# Fitting a minibinder to a hotdog fold thioesterase

An arginine stands out among the leucines and methionine on the helical part of this site, a charged side chain in largely nonpolar surroundings. It belongs to a hotdog fold thioesterase from Tsukamurella ocularis, and the sequence shown may be just one domain of that protein. All structures and binding effects described here are inferred by computation rather than observed.

Target sequence: MNRTFGEAVQLPGNVTTLLDNRGLTEGELYFALGIQIDEASATGGIASIPVSGNTQPYGLLHGGASIALAETIASLCAMLSCRQDQIAVGTRVEASHIRPARRGRATARAVMVARTESLRQYKVTVSDDSRHILSEVDIECRVLDARKPKGI

Starting minibinder, 66 residues: DDDDDDDDYESLTIVAEDKDGNEVTFTFKRHKKTGDLMVKVKAEDPKANVVAVAYAAIELAKELFK

Modelled complex:
Amino acid sequence: MNRTFGEAVQLPGNVTTLLDNRGLTEGELYFALGIQIDEASATGGIASIPVSGNTQPYGLLHGGASIALAETIASLCAMLSCRQDQIAVGTRVEASHIRPARRGRATARAVMVARTESLRQYKVTVSDDSRHILSEVDIECRVLDARKPKGI
Amino acid sequence: DDDDDDDDYESLTIVAEDKDGNEVTFTFKRHKKTGDLMVKVKAEDPKANVVAVAYAAIELAKELFK
């Protein structure tokens, strides 16, 4: 079932060099949150963070961590919806925090709810390990043409 | 219509390492007719910085799928 088109492609060099060649950075916030990505497509995706390391002072999952998680998976889905000459960037976030979490993981499940030429809109439900909804987050991403190469 | 077998999709596996040497595997599938692209991610260490690597892997996959 995992038969590929060809052999696995090893990315050249270390990640830092590869990212620099594409004008990207590692994104320190993603590492600090401990984001895991399970799967993604243009129409939706799944990612998660641990509650541990992402708490507010009373030991509950920080609502902002849930928002950052949601925006991350939605932006990735938006990127997957783009042609090679396009990029997607998050531009608006609205969140409702419904239930606290004290342990385990917070899992975001994104679903595309609207699409235009320049916009992708996602509803992201963040749930605990028992599927109780922690937050509902609405994400808008804008699709832009890829930047021109830098001039001389 | 049960055309979910491998013949309807092109598959590509990209293996990368983060700066600490943790391996991350990206399995892409693209539907041959619609062009729908999806990815599954597996990280050797759950603490791997997968998001930054995913951006690079997605761009590379788009180049390789034509």

The binder's first strand pairs with the target backbone at V9 and L11, and its third strand pairs with target D38 and A40. Its helix lies across the target's helices, meeting the arginine, R22, along with L18, L76, M79 and L80. Replacements are always in the binder, and each variant is built on and compared with the best design so far.

## 1. A52H

Predicted affinity decreases with A52H. In the binder helix, A52 rests against target L19 and E26. Histidine keeps both contacts, reaches target F31 and hydrogen bonds to the E26 backbone, while binder N49 loses its own bond to that backbone. The larger ring may simply displace a useful neighbor. Alanine stays.

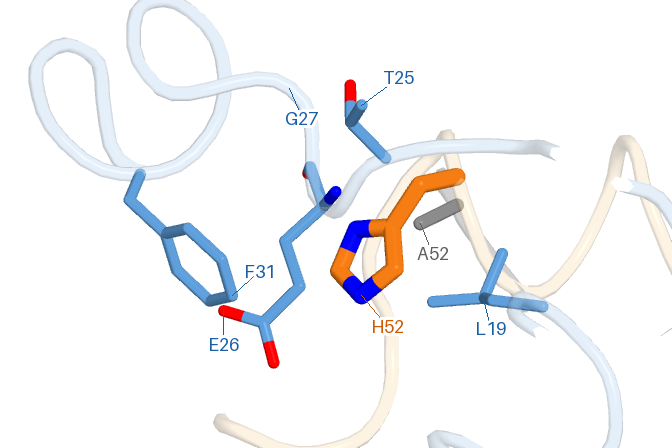
A52H beside target L19, E26 and F31, with the old side chain gray, the new one orange and target residues blue. Each close-up shows one of several predicted models, with close polar atoms joined by dashes; the description keeps to bonds found in a majority of the models.

## 2. E10M + V39W + N49L

Together, E10M + V39W + N49L bring a large decrease in predicted affinity, and the complex can no longer be modelled with confidence. Beforehand, E10 in the first strand has no stable target contact, V39 in the third strand pairs with and touches target A40, and loop residue N49 bonds to the backbone of target E26. Tryptophan may be too bulky, and leucine has no side-chain hydrogen bond to offer, but neither idea can be checked without a reliable structure. All three are dropped.

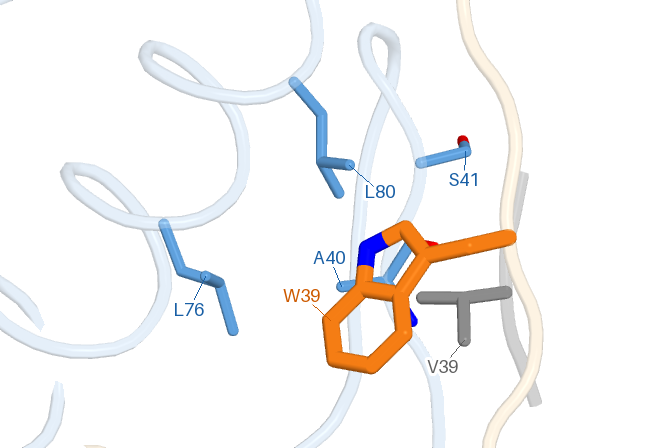
V39W with target A40, S41, L76 and L80.

## 3. E59Q

E59Q leaves predicted affinity essentially unchanged. Helix residue E59 forms a salt bridge with target R22 and touches target M79. Neutral glutamine still lies against R22 but gives up the bridge and the M79 contact. The charge therefore seems dispensable, perhaps because binder E63 also pairs with the arginine. The starting design remains the best so far.

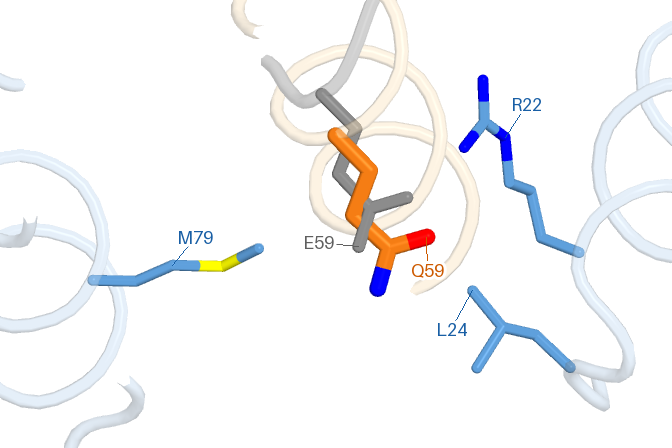
E59Q near target R22, L24 and M79.

## 4. E17D + V41F + P46L

With E17D + V41F + P46L, predicted affinity decreases. In the first strand, D17 gains a backbone bond to target V15, which E17 only grazes, and a contact with target N14. In the third, F41 still meets target I37 but loses valine's backbone bond to target D38. Loop residue L46 loses proline's contact with target Q36. These losses may outweigh the gains, and the set is discarded.

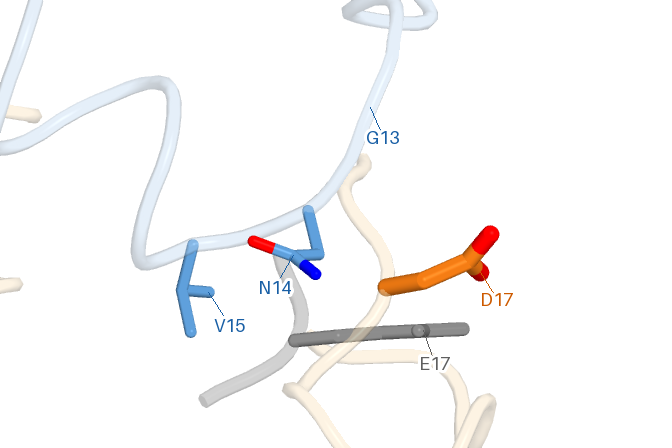
E17D alongside target G13, N14 and V15.

## 5. L60A

L60A increases predicted affinity. Both leucine and alanine at this helix position touch target L11. Elsewhere, binder V15 gains a contact with target Q10, while binder N49 loses its bond to target E26 and binder Y55 leaves target L76. These changes do not clearly explain the gain, though a smaller side chain may relieve crowding near L11. This variant becomes the best design so far.

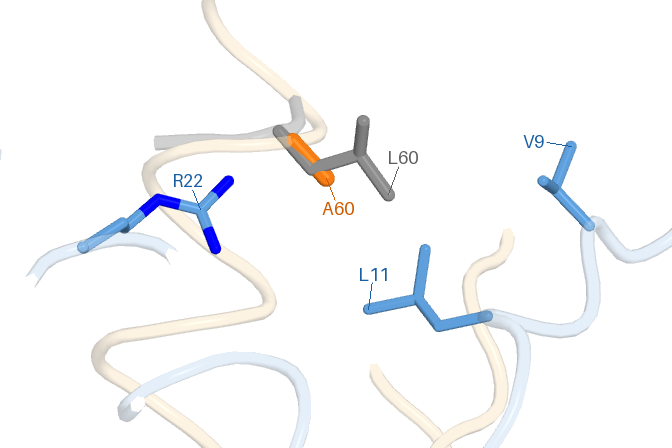
L60A with target V9, L11 and R22.

## 6. V15I + A56V + E59L

Predicted affinity increases with V15I + A56V + E59L. In the first strand, I15 preserves the backbone pairing and extends its side-chain contact from target Q10 to A8. In the helix, V56 touches both target L18 and L19, where alanine reaches only L18. L59 takes over glutamate's contacts with target R22 and M79, and binder N49 now hydrogen bonds to target E26.

Leucine is a reasonable neighbor for methionine and for the hydrocarbon stem of arginine. Fuller nonpolar packing probably helps, although the credit cannot be divided among the replacements. All three are carried forward with L60A.

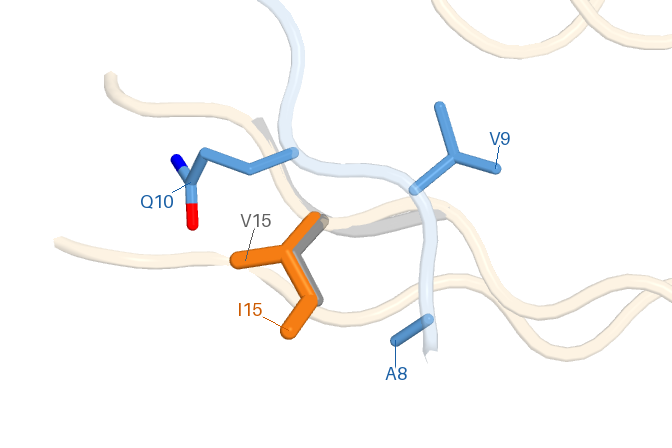
V15I against target A8, V9 and Q10.

## 7. I58T

A large decrease in predicted affinity follows I58T. From the binder helix, I58 spans target L76, M79 and L80, whereas threonine reaches only M79. The shorter, polar side chain likely leaves this hydrophobic patch poorly covered and puts a hydroxyl in unfavorable surroundings. Isoleucine is retained.

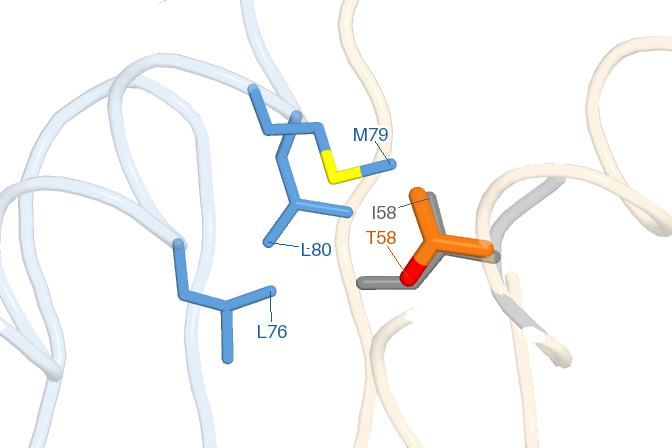
I58T facing target L76, M79 and L80.

## 8. Y55F

Y55F decreases predicted affinity sharply. Tyrosine at this helix position lies against target M79, while phenylalanine meets target L24 instead. Binder L37 also gains a backbone bond to target L80. The hydroxyl may help orient the ring, but it has no steady hydrogen bond to the target in the best design so far, so the size of the effect is not well explained. Tyrosine stays.

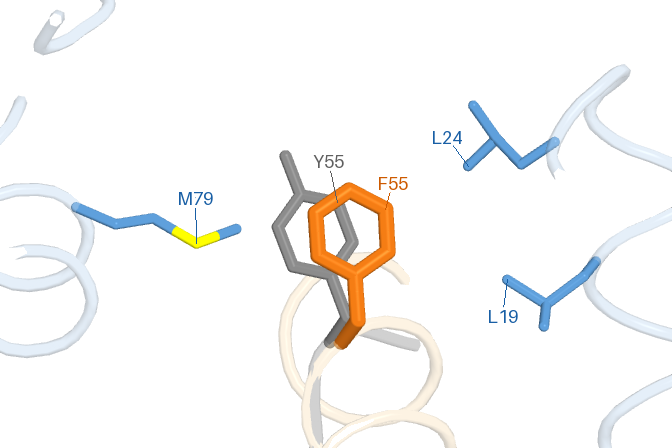
Y55F among target L19, L24 and M79.

## 9. M38S + K47E + F65Q

For M38S + K47E + F65Q, predicted affinity decreases greatly. Position 38 in the third strand still touches target S41, and loop position 47 still only brushes target F31. At the end of the helix, Q65 loses phenylalanine's contact with target F5, and binder N49 loses its bond to target E26. The first strand picks up new contacts, including one with F5. Losing the aromatic pair is a plausible cause but is not tested alone. None of the replacements is kept.

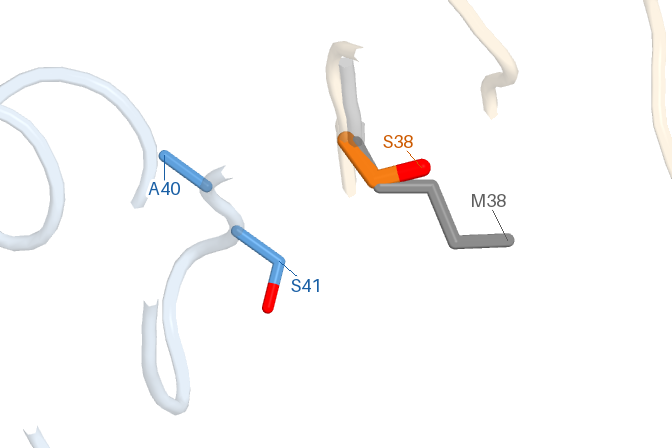
M38S next to target A40 and S41.

## 10. D6E + L37M + V50T

The combination D6E + L37M + V50T decreases predicted affinity. In the acidic tail, E6 loses aspartate's contact with target N2. M37 in the third strand stays on target L80 and adds a backbone bond to target A42. In the helix, T50 trades valine's packing against target I37 for hydrogen bonds to that residue's backbone and to target Q36. Binder K32 also approaches target R3, a like charge. The new bonds may not repay the lost packing and possible repulsion, and the variant is set aside.

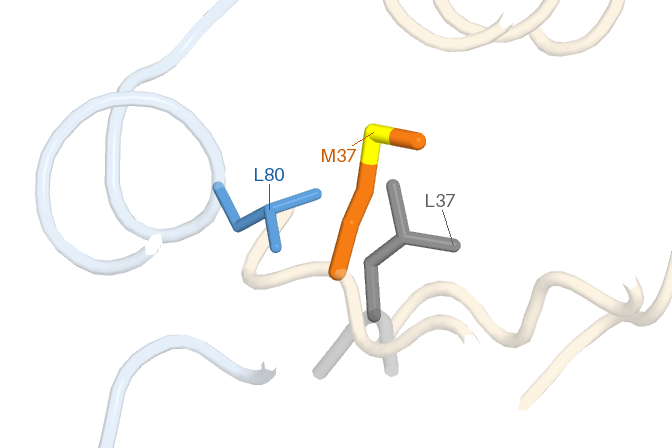
L37M beside target L80.

## 11. D7M

Predicted affinity holds about level with D7M. D7 in the tail has no lasting target contact, and methionine only skims target M1 and N2. Such a glancing contact probably buries little of the new hydrophobic side chain. Aspartate remains.

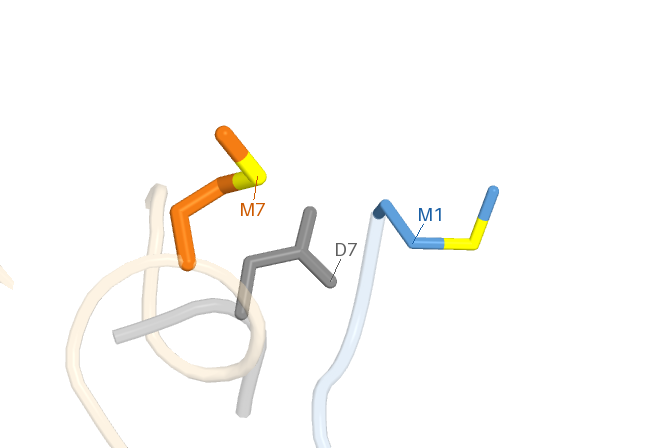
D7M near target M1.

## 12. T13V + V56A + A60L

T13V + V56A + A60L, which restores two starting residues in the helix, decreases predicted affinity. V13 in the first strand makes the same contacts as threonine with target A8 and V9. A56 keeps target L19 but loses L18, and L60 still touches target L11. Binder E17, N49 and L64 lose their links to target V15, E26 and V9, respectively. The result agrees with variants 5 and 6, though it isolates no replacement. The best design so far stands.

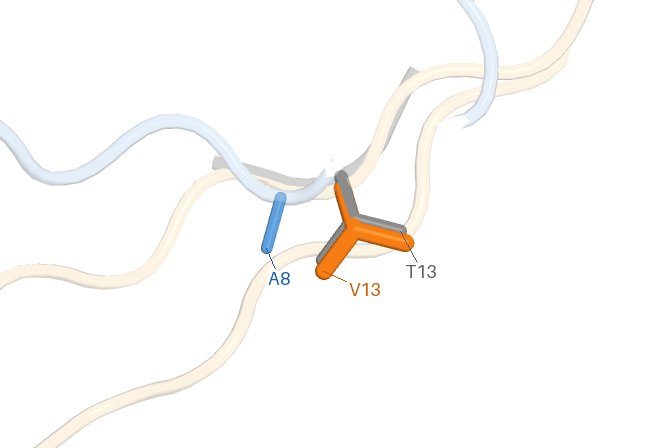
T13V beside target A8.

## 13. V56F

With V56F, predicted affinity decreases. The ring keeps valine's contacts with target L18 and L19 and adds target V15 and R22, and binder E63 gains a bond to target Q84. However, binder L59 comes off R22, A60 comes off target L11, and N49 loses its bond to target E26. Phenylalanine seems to gain its contacts at the expense of its neighbors. Valine is kept.

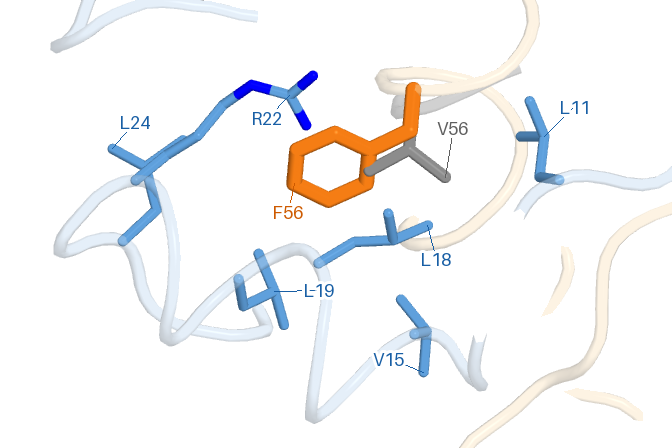
V56F surrounded by target L11, V15, L18, L19, R22 and L24.

## 14. D6N

D6N makes no appreciable difference to predicted affinity. Asparagine removes a negative charge from the tail and loses the contact with target N2, suggesting that this contact contributes little. That also makes D6E a less likely cause of the decrease in variant 10. The replacement is not adopted.

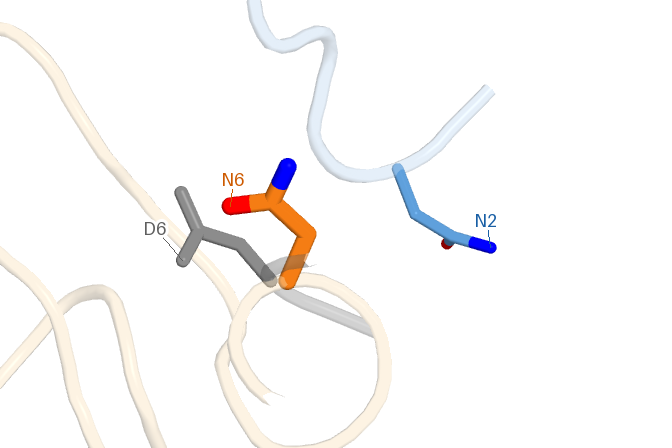
D6N near target N2.

## 15. D2T + I15N + V41I

Predicted affinity decreases for D2T + I15N + V41I. Tail position 2 makes no stable contact either way, and I41 in the third strand reproduces valine's contacts with target I37 and D38. N15 preserves the first strand's pairing and adds a hydrogen bond involving target Q10, but loses target A8. Binder K19 gains a contact with target E26, while binder A60 leaves target L11. Asparagine is less hydrophobic and less suited to strands than isoleucine, which may contribute. The set is dropped.

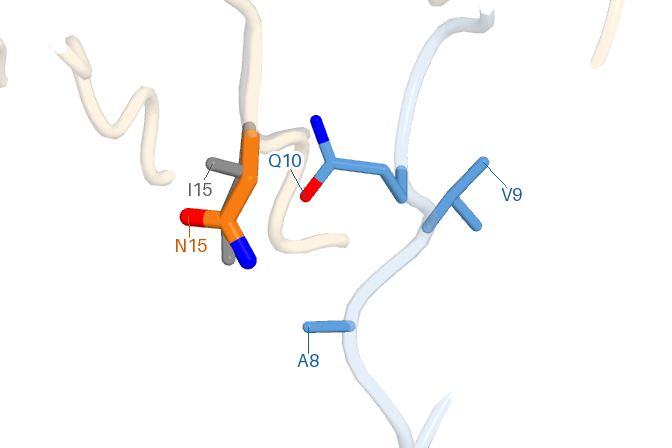
I15N along target A8, V9 and Q10.

## 16. D5L + K19F + A57I

D5L + K19F + A57I produces a large decrease in predicted affinity. Tail position 5 stays without a steady partner. Loop residue F19 lies against target V15, L19 and E26, where lysine makes only faint contacts, and I57 in the helix turns a light touch on target L11 into packing. Meanwhile, binder A16 loses L11 and binder E17 loses its backbone bond to target V15. The added bulk may pry the first strand from the target. No replacement is carried forward.

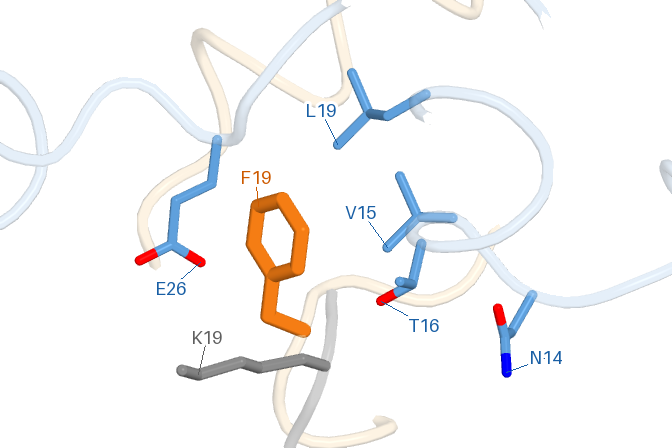
K19F with target N14, V15, T16, L19 and E26.

## 17. L12I + V51A + V56G

Under L12I + V51A + V56G, predicted affinity decreases steeply. I12 in the first strand loses leucine's contact with target F5. In the helix, A51 keeps target Y30 and I35 but no longer reaches I37 or T72, and G56 makes only slight contact with target L18 and L19. The binder shifts on the target, and its A16, E17 and N49 also lose contacts. Reduced packing, along with glycine's tendency to loosen helices, could account for this. The variant is discarded.

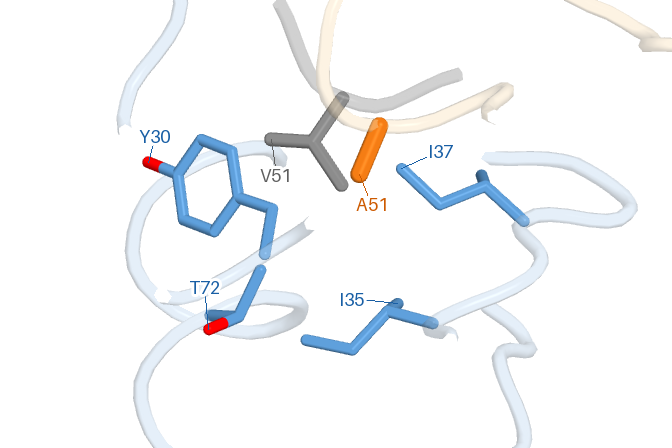
V51A facing target Y30, I35, I37 and T72.

## 18. L37F + V39A + L59A

L37F + V39A + L59A decreases predicted affinity by a wide margin. In the third strand, F37 stays against target L80 and adds backbone bonds to target A42 and L80, while A39 keeps its backbone bond to target A40 but loses the packing there. In the helix, A59 retains target R22 but loses M79, and binder Y55 gains a bond to target Y30. The new hydrogen bonds apparently do not offset the thinner packing, though individual contributions are unresolved. These replacements are not kept.

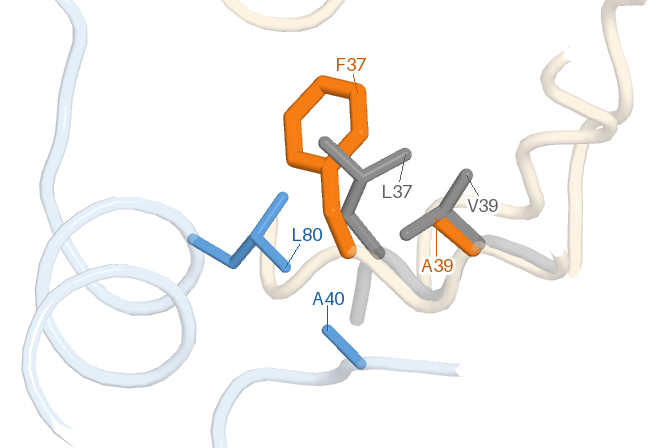
L37F + V39A with target A40 and L80.

## What this target wants from a binder

The best design overall is variant 6, carrying V15I + A56V + E59L + L60A. Its predicted affinity is far higher than that of the starting design, and its interface is modelled with confidence.

Final sequence: DDDDDDDDYESLTIIAEDKDGNEVTFTFKRHKKTGDLMVKVKAEDPKANVVAVAYVAILAAKELFK

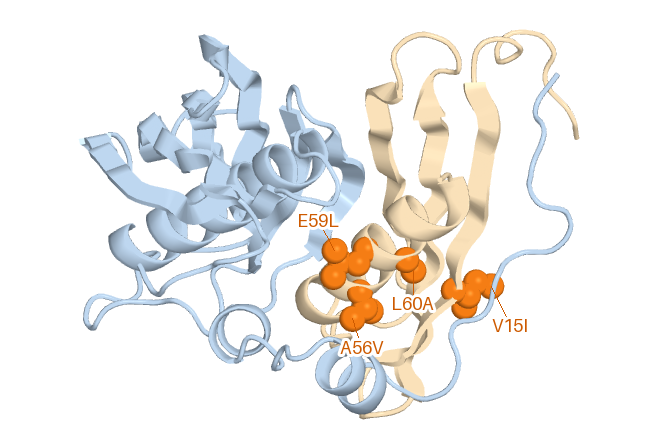
The whole final complex, with the target pale blue, the binder pale orange and side chains that differ from the start as orange spheres.

The predictions favor a closely fitted, mostly nonpolar helix supported by two paired strands. Single replacements give the clearest guidance: keep isoleucine at binder position 58 against target L76, M79 and L80, and tyrosine at 55 beside target M79. Alanine is preferred to histidine at 52 and to leucine at 60, and valine to phenylalanine at 56. Position 59 appears not to need a negative charge, and leucine fits there while binder E63 supplies the salt bridge to target R22.

Grouped replacements give weaker support for branched nonpolar residues at binder positions 15, 39, 41, 50 and 51, and for binder L12 and F65 against target F5. The models favor preserving backbone pairing with target V9, L11, V15, D38 and A40, while single changes at tail positions 6 and 7 matter little. They disfavor bulk that displaces neighboring contacts, and small or polar side chains that uncover hydrophobic patches, even when the variant gains hydrogen bonds.